Designing a nanobody against YoeB

The target is the bacterial putative mRNA interferase YoeB: MPSDERPLKLTWTLAAWEDYQYWQSQDKKTLKRINALIQDCLRHPFEGIGKPEPLRENLSGFWSRRIDETHRLVYCVDGEALVVIACRYHY

The starting binder is a nanobody: QVQLQESGGGLVEAGGSLRLSCLGSGLTKRLFIVGWFRQAPGKEREFVASILWEFGFTNYADSVKGRFTISRDNAKNTVYLQMSSLKPEDTAVYYCAGLRGPYTVVWGQGTQVTVSS

Predicted complex (target, then binder):
């Protein structure tokens, strides 16, 4: 039986929420991309769309997915929470 | 301008303890992740520990798990690394580092920790 009774909780840092609000006002296409990445993260945090990869050597335990050439979704999993850390910038 | 300043390094006997501090000026909401790294002479810099500022989520290198504890004090804008059961192989320059803004890693200047046998 699949274990669907404990979905990951979506959690935002304040900075990530500010990034998200920026996209709400500036670019609907980018916002839709971020939403798709988050949905996929909730199902498969470490594989899927956006080329998930560990954040570079300086910040162990954190992951990124590509929003576009310039922007990244940065997140981690802490227990049963998906924590969105940033969704703007990050080369 | 965000700056990180380490303190608390020094000479300590094997088995002893030491607490490093990383004071950040301008830290407010801009520094999301703070970590400690170390570099021994002739070796590459290696990750030691990190803390997600807002939620207190921590990560540790396997080599220090159970011996080192990272913590923060929001009121003092300070991150601590409590080191216990120190070994000579822990001898290194310890650097505080933080992610500030979209892509900026801010590094401190380092503090020397020397563990004698």
């Amino acid at each position: 039986m699949p274990s669907d009774e404990r979905p990951l909780k979506l959690t935002w840092t304040l900075a990530a929420w500010e990034d998200y609000q920026y996209w709400q006002s500036q670019d609907k296409k980018t916002l839709k991309r971020i939403n798709a990445l988050i949905q996929d993260c909730l199902r498969h945090p470490f594989e899927g769309i956006g080329k998930p990869e560990p954040l570079r050597e300086n910040l162990s335990g954190f992951w990124s997915r590509r929003i576009d050439e310039t922007h990244r979704l940065v997140y981690c999993v802490d227990g049963e929470a998906l924590v969105v850390i940033a969704c703007r910038y990050h080369y | 301008q965000v700056q990180l300043q380490e303190s608390g390094g020094g000479l300590v006997e094997a088995g002893g303890s030491l607490r490093l501090s990383c004071l950040g000026s301008g830290l407010t909401k801009r520094l999301f992740i703070v970590g400690w790294f170390r570099q021994a002479p002739g070796k590459e810099r290696e990750f030691v520990a990190s803390i997600l500022w807002e939620f207190g989520f921590t990560n540790y290198a396997d080599s220090v798990k159970g011996r080192f504890t990272i913590s923060r004090d929001n009121a003092k804008n300070t991150v601590y690394l409590q080191m216990s059961s120190l070994k000579p192989e822990d001898t290194a320059v310890y650097y505080c580092a933080g992610l500030r803004g979209p892509y900026t890693v801010v590094w401190g200047q380092g503090t020397q920790v020397t563990v004698s046998s």

Residues are numbered sequentially along each chain, without an antibody numbering scheme. The site on the target includes helical residues L14, A15 and D19, strand residues such as T11, V74, V83 and I85, a loop stretch from L55 to F62, and the tail ending at Y91. All structures and binding outcomes here come from computation rather than measurement. Each mutant is built on, and compared with, the best design so far, called the working design.

We begin with K29→H/L52→T, in CDR1 and CDR2. The starting binder has no reliable modelled pose, so neither old residue has known partners. The predicted affinity is compromised. The mutant cannot be placed reliably either, so contacts offer no explanation, and the start remains the working design.

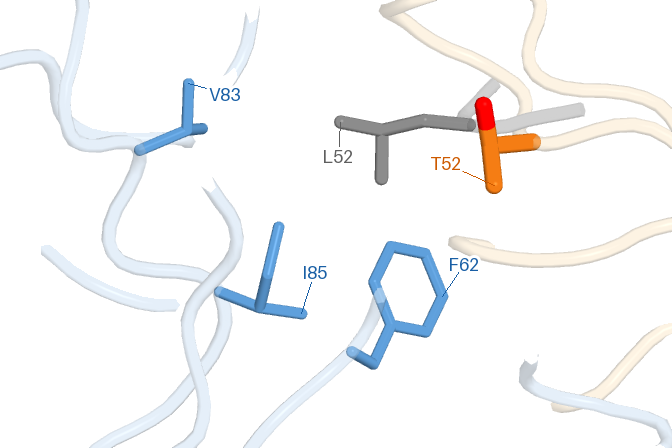
Binder L52→T near target F62, V83 and I85, with the old side chain gray, the new one orange and target residues blue. These views use one predicted model apiece and draw its polar contacts as dashes; only those that persist from model to model count as bonds in the text.

F55→H/F57→D/N59→L replaces two CDR2 phenylalanines with polar residues and an asparagine with a hydrophobic one, again with no old contacts to consult. Were the binder to take these on, the expected result would be a loss of binding. No trustworthy pose emerges, and the mutations are dropped.

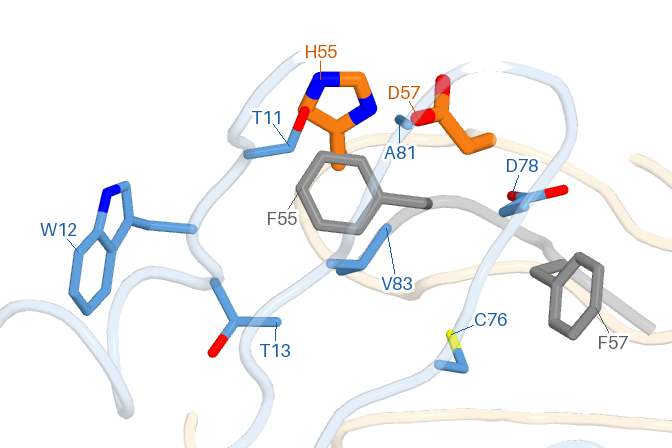
Binder F55→H/F57→D near target T11, W12, T13, D78 and V83.

L52→Y/E54→I/F55→M also alters CDR2 of the unplaced binder, adding a ring, removing a charge and trading another ring for a flexible chain. Introducing it is predicted to lower binding. The pose is still uncertain, so the cause is unknown, and we keep the start.

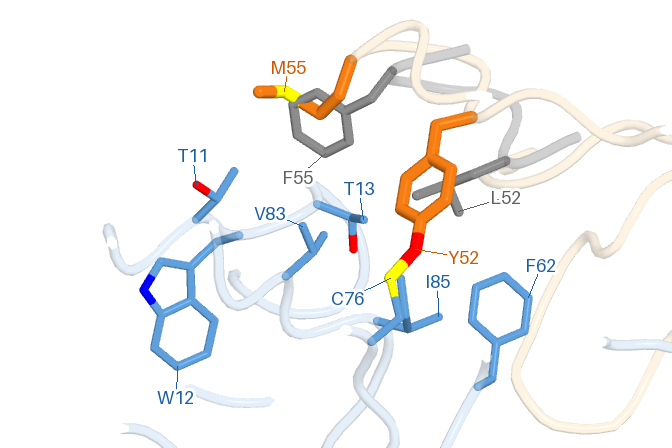
Binder F55→M and L52→Y near target T11, T13, F62 and I85.

L52→W/L99→R/Y103→F enlarges a CDR2 residue, while CDR3 gains a charge and loses a hydroxyl. The old residues have no established contacts. The computed affinity is compromised. This mutant also lacks a dependable pose and is set aside.

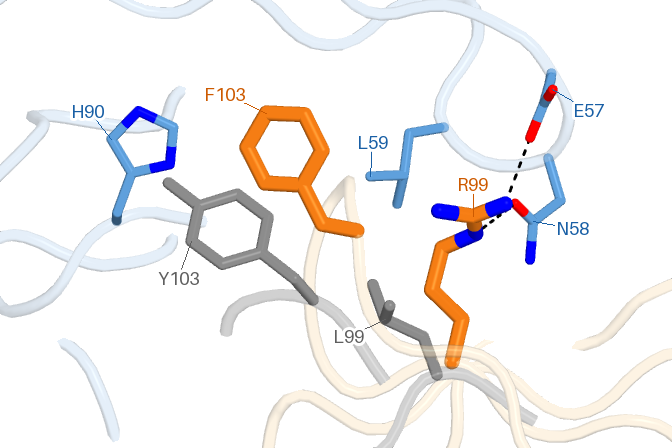
Binder Y103→F and L99→R near target E57, N58, L59 and H90, with the old binder overlaid on the new pose.

S50→D/Y103→L/V105→I puts an acid in CDR2 and changes two CDR3 side chains, all with unknown partners. With these, the binder would be expected to lose binding. There is again no credible interface to interpret, and the start stands.

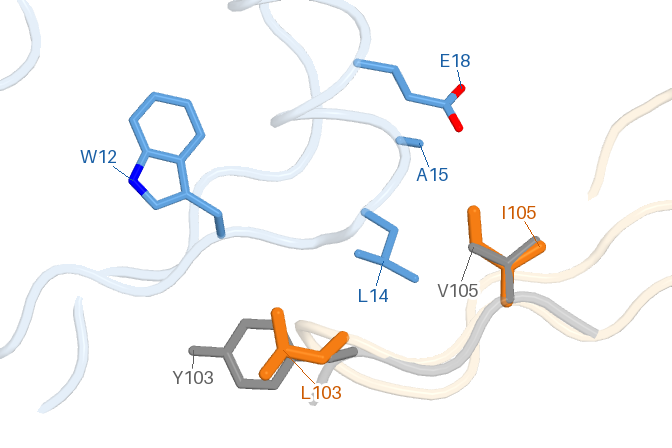
Binder Y103→L/V105→I near target W12, L14, A15 and E18, with the old binder overlaid on the new pose.

L99→Y/G101→R puts two large side chains into CDR3, at positions with no assigned contacts. Introducing them is predicted to raise binding greatly, and this becomes the working design. A credible pose now appears: binder Y99 rests against target N58 and L59, while binder R101 lies on target A15 and forms a salt bridge with D19. A ring on the loop and a charge pair on the helix plausibly fix the orientation together, though we cannot divide the credit.

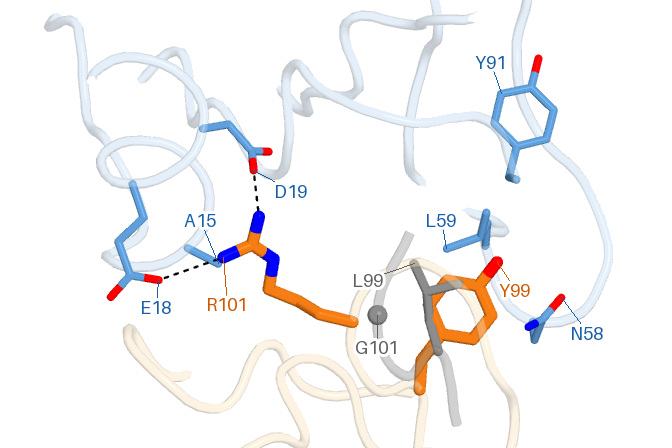
Binder L99→Y/G101→R with target A15, D19, N58 and L59.

Next is F57→Y/R101→H/Y103→S. Binder F57 lies on target D78 and V83, R101 pairs with target D19, and Y103 spans target L59 and Y89 to Y91. The predicted affinity is compromised, so the working design stays. Binder Y57 keeps only target D78, and S103 hardly reaches the tail. Binder H101 hydrogen bonds to target D19 and the R88 backbone, but the salt bridge is gone. Losing both a charge pair and a broad aromatic contact probably outweighs the new bonds.

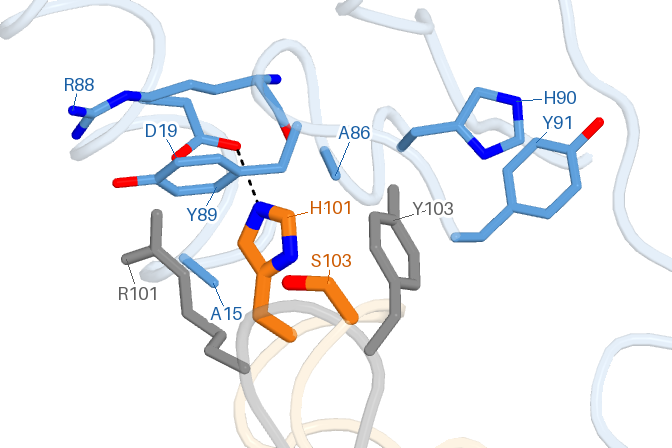
Binder R101→H/Y103→S with target D19, R88, Y89 and H90.

F32→L/F57→I/P102→N touches all three CDRs. Binder F32 sits on target I85, F57 on target D78 and V83, and P102 on target Y89. Were the binder to take these on, the modelled result would be an improvement in binding, so they are carried forward. Binder L32 reaches target Y91 as well as I85, I57 keeps only target D78, and N102 makes little contact. The pose shifts, bringing binder I33 and F47 onto target L59 and binder R45 into a salt bridge with target E57. The gain may come from this reseating more than from any one side chain.

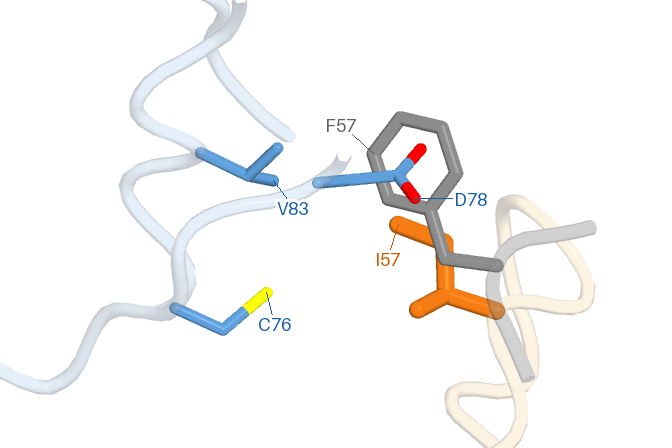
Binder F57→I with target C76, D78 and V83.

In F55→M/R100→Q/V105→T, the old binder F55 covers target T11, W12, T13 and V83, while R100 and V105 only graze target Y91 and R56, respectively. Introducing these is predicted to raise binding substantially, giving a new working design. Binder M55 keeps target T11 and T13, Q100 has no lasting partner, and T105 lies against target E57. Binder I57 now reaches target V83, and binder R30 and E54 hydrogen bond to the backbones of target Y91 and A15, respectively. Slimmer side chains may let the loops settle better. F55→M also appeared in an earlier unsuccessful mutant, so its value may depend on context.

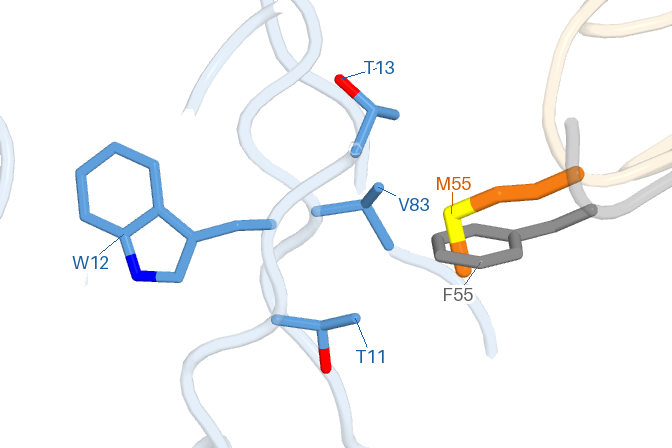
Binder F55→M with target T11, W12, T13 and V83.

Now consider G35→W/N59→Q/Y103→W. Binder G35 skims target L59, and binder N59 bonds to the target S60 backbone. Binder Y103 now lies against target H71, R72 and Y89, hydrogen bonding to the backbones of the last two. The computed affinity is severely compromised, and the mutant is dropped. Binder W35 finds no stable partner, Q59 bonds to target G61 instead, and W103 moves toward target V74, A86 and the tail. Binder I33 leaves target L59, and the R30 and E54 bonds disappear. The added bulk probably disturbs the fit, although W103 itself touches plenty.

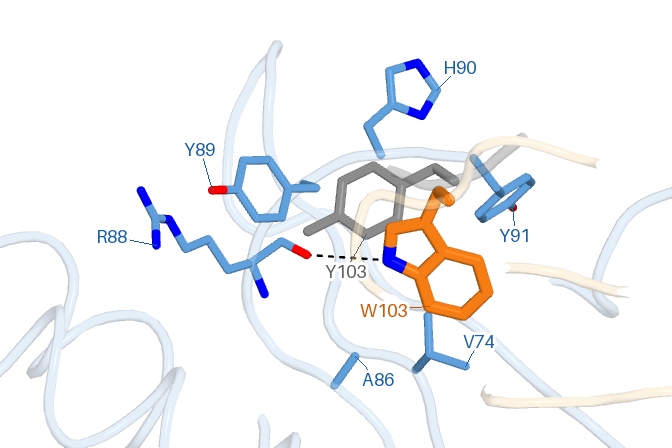
Binder Y103→W with target V74, A86 and R88 to Y91, with the old binder overlaid on the new pose.

R30→N/I57→V/T105→D alters binder R30, bonded to the target Y91 backbone, I57, on target D78 and V83, and T105, on target E57. The expected result would be a loss of binding, so the working design holds. Binder N30 has no regular contact, V57 misses target V83, and D105 forms a salt bridge with target R56. Meanwhile binder R101 loses its hydrogen bonds to target H90. The new charge pair apparently cannot repay the losses elsewhere.

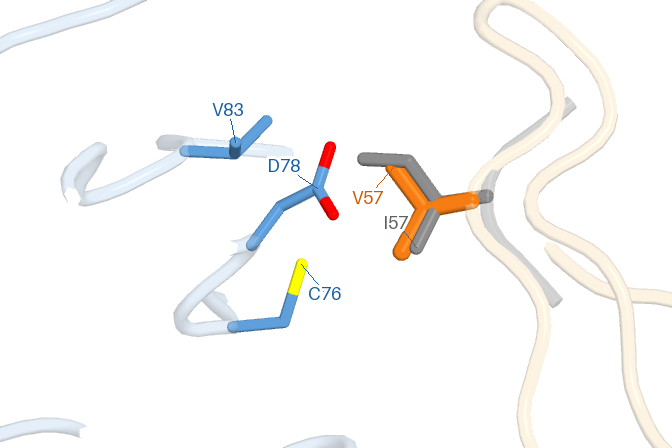
Binder I57→V with target C76, D78 and V83.

In S50→P/N102→A/Y103→V, binder S50 begins at the fringe of target L59, S60 and F62. Binder N102 rests on target Y89 and shares a backbone hydrogen bond with H90, while Y103 holds target H71, R72 and Y89. Introducing these is predicted to lower binding, and they are not kept. Binder P50 gains packing on target L59 and F62, but A102 loses the backbone bond and V103 only brushes target H90. A weaker grip on the tail is the likely cost.

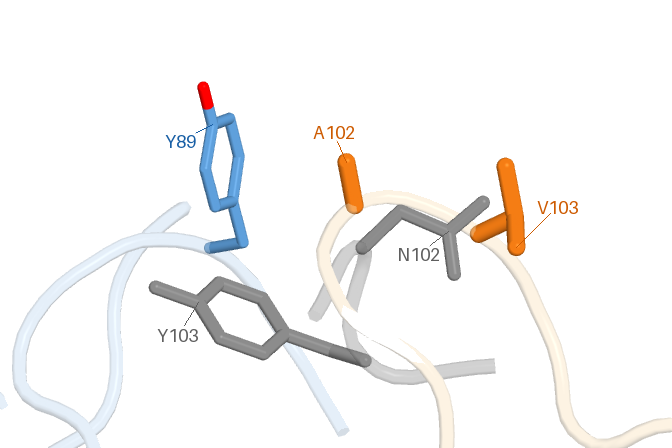
Binder Y103→V and N102→A with target Y89, with the old binder overlaid on the new pose.

I33→N/S50→Y/Y99→I changes residues facing the target loop. Binder I33 contacts target L59 and F62, S50 sits just beside them, and Y99 covers target L55, L59 and V74. The predicted affinity is badly compromised, and the working design is unchanged. Binder N33 bonds to the target N58 backbone and Y50 spreads along the loop, while I99 touches only target N58 and L59. Nonpolar surfaces generally favor nonpolar partners, so the lost packing at binder positions 33 and 99 may matter more than the added bonds.

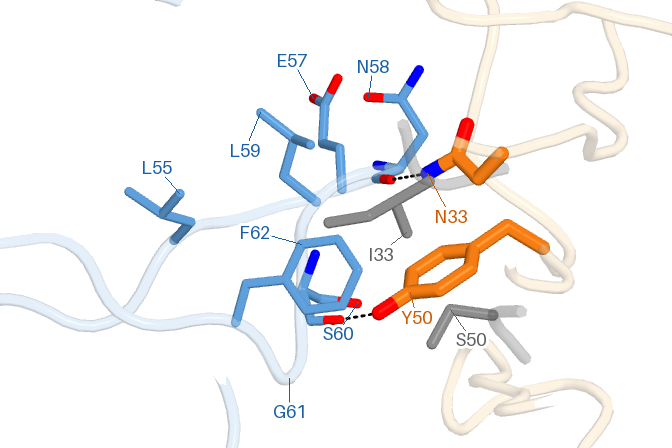
Binder S50→Y and I33→N with target L55, N58, L59, S60 and F62.

L52→M/I57→L/N102→Q keeps each residue's chemical class. Binder L52 lies on target F62 and I85, I57 on target D78 and V83, and N102 along target Y89 and H90. Were the binder to take these on, a large loss of binding would be expected, so we discard them. Binder M52 retains both partners, but L57 misses target V83, and both Q102 and R101 lack their former bonds to target H90. Even conservative changes seem able to pull CDR3 out of alignment with the tail.

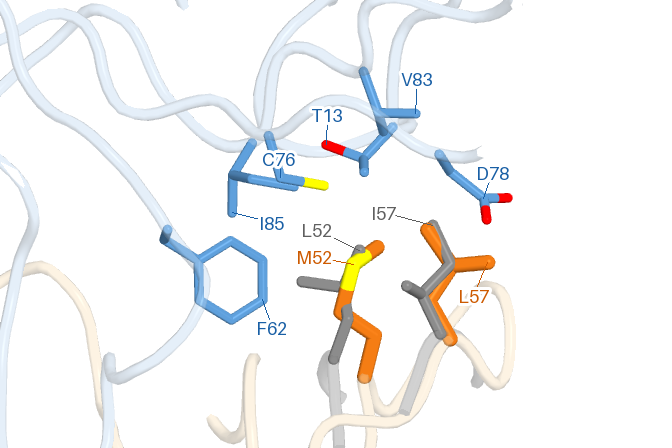
Binder L52→M/I57→L with target F62, D78, V83 and I85.

R30→E/L52→V reverses the charge of binder R30, which bonds to target Y91, and shortens L52, which touches target F62 and I85. Introducing these is predicted to leave binding about intact, and the working design is retained. Binder E30 merely grazes target H90, V52 keeps only target F62, and binder Y103 loses target H71. These lost contacts appear dispensable, so the missing R30 bond is probably not the main problem in other mutants.

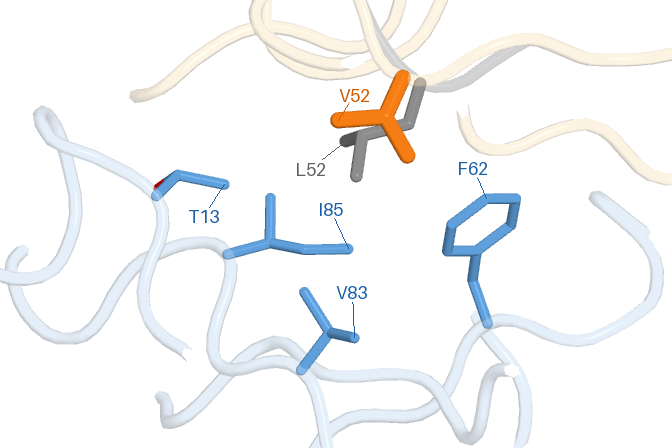
Binder L52→V with target F62, V83 and I85.

In I33→V/G35→S/R101→S, binder I33 starts on target L59 and F62, with G35 just touching L59. Binder R101 pairs with target D19 and hydrogen bonds to the A15 backbone and to H90. The computed affinity is severely compromised, and the mutant is rejected. Binder V33 keeps its partners and S35 bonds to the target N58 backbone, but S101 holds nothing consistently. Other contacts rearrange, with binder L32 leaving target I85 and L52 leaving F62. Losing the arginine's link between helix and tail is the likeliest cause.

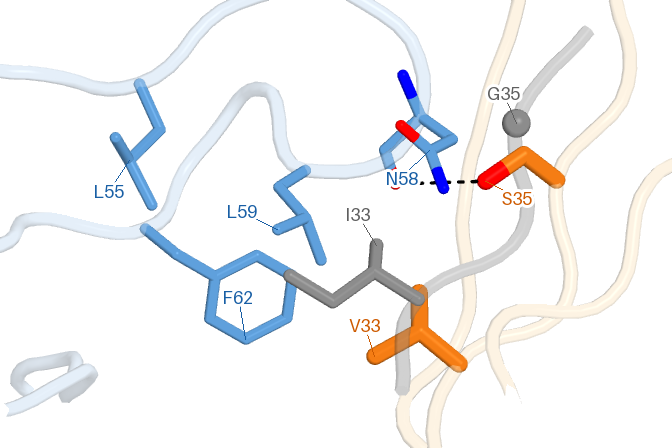
Binder I33→V/G35→S with target L55, N58, L59 and F62.

N59→G/R101→K/Y103→E replaces binder N59, bonded to target S60, R101, linking target A15, D19 and H90, and Y103, against target H71, R72 and Y89. The predicted result would be a large loss of binding, so none is kept. Binder G59 scarcely meets the target, and E103 has no persistent contact. Binder K101 preserves the salt bridge to target D19 but not the bonds to A15 and H90. That charge pair is evidently insufficient when the surrounding bonds and the tyrosine are gone.

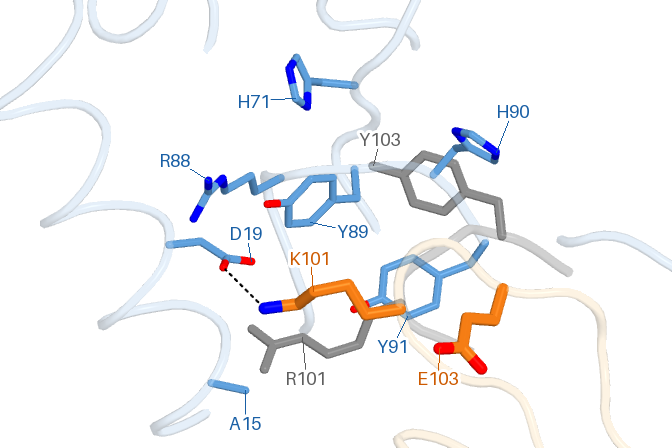
Binder R101→K/Y103→E with target A15, D19, H71, Y89 and H90.

M55→S/I57→N/Y99→R makes three packing residues more polar. Binder M55 rests on target T11 and T13, I57 on target D78 and V83, and Y99 on target L55, L59 and V74. Introducing these is predicted to lower binding sharply, and the working design stays. The mutant has no reliable pose, so new contacts cannot be read. Stripping nonpolar surface from two patches at once, and placing a charge at one, is a plausible reason.

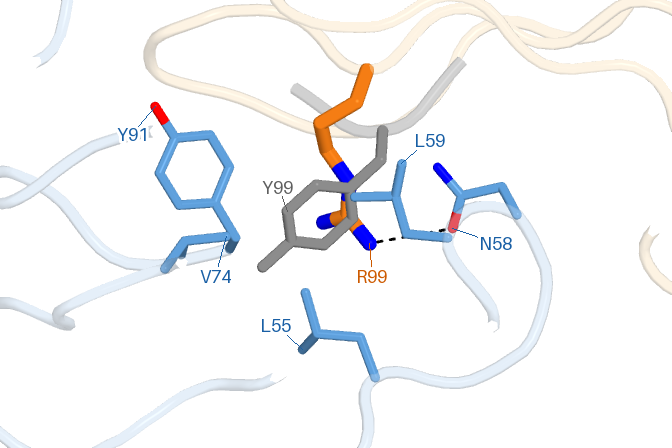
Binder Y99→R with target L55, N58, L59, V74 and Y91.

The best design overall carries F32→L/F55→M/F57→I/L99→Y/R100→Q/G101→R/P102→N/V105→T. It has a confidently modelled interface and is predicted to bind far better than the start: QVQLQESGGGLVEAGGSLRLSCLGSGLTKRLLIVGWFRQAPGKEREFVASILWEMGITNYADSVKGRFTISRDNAKNTVYLQMSSLKPEDTAVYYCAGYQRNYTTVWGQGTQVTVSS

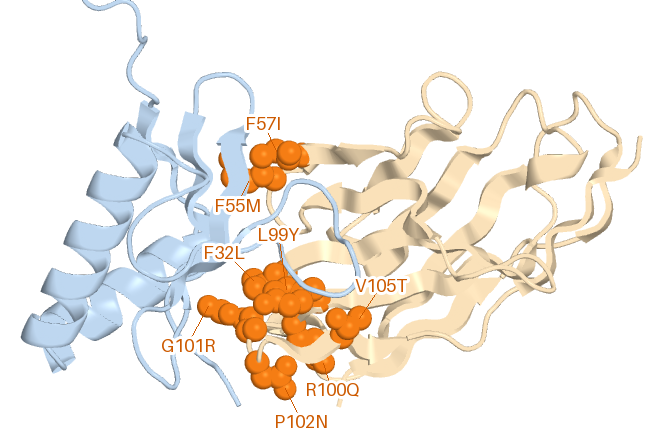
The whole final complex, with the target pale blue, the binder pale orange and side chains that differ from the start as orange spheres.

What does this target want? Every mutant combines mutations, so each position's role is an inference, but the predictions favor a CDR3 that holds several patches at once. That means tyrosine at binder position 99 over target L55, L59 and V74, and arginine at 101 joining target D19 to H90. It also means asparagine at 102, its backbone bonded to target H90, and tyrosine at 103 bonded to the target R72 and Y89 backbones.

Around this core, the predictions favor medium-sized nonpolar side chains: binder L32 on target I85, I33 on target L59 and F62, M55 on target T11 and T13, and I57 on target D78 and V83. Binder E54 and N59 add hydrogen bonds to the target backbone, while position 30 tolerates a charge reversal and position 52 a valine, at least together. The predictions discourage bulk at binder positions 35 and 50, polar replacements on the nonpolar patches, and trading the CDR3 bonds to the target's tail for new contacts elsewhere.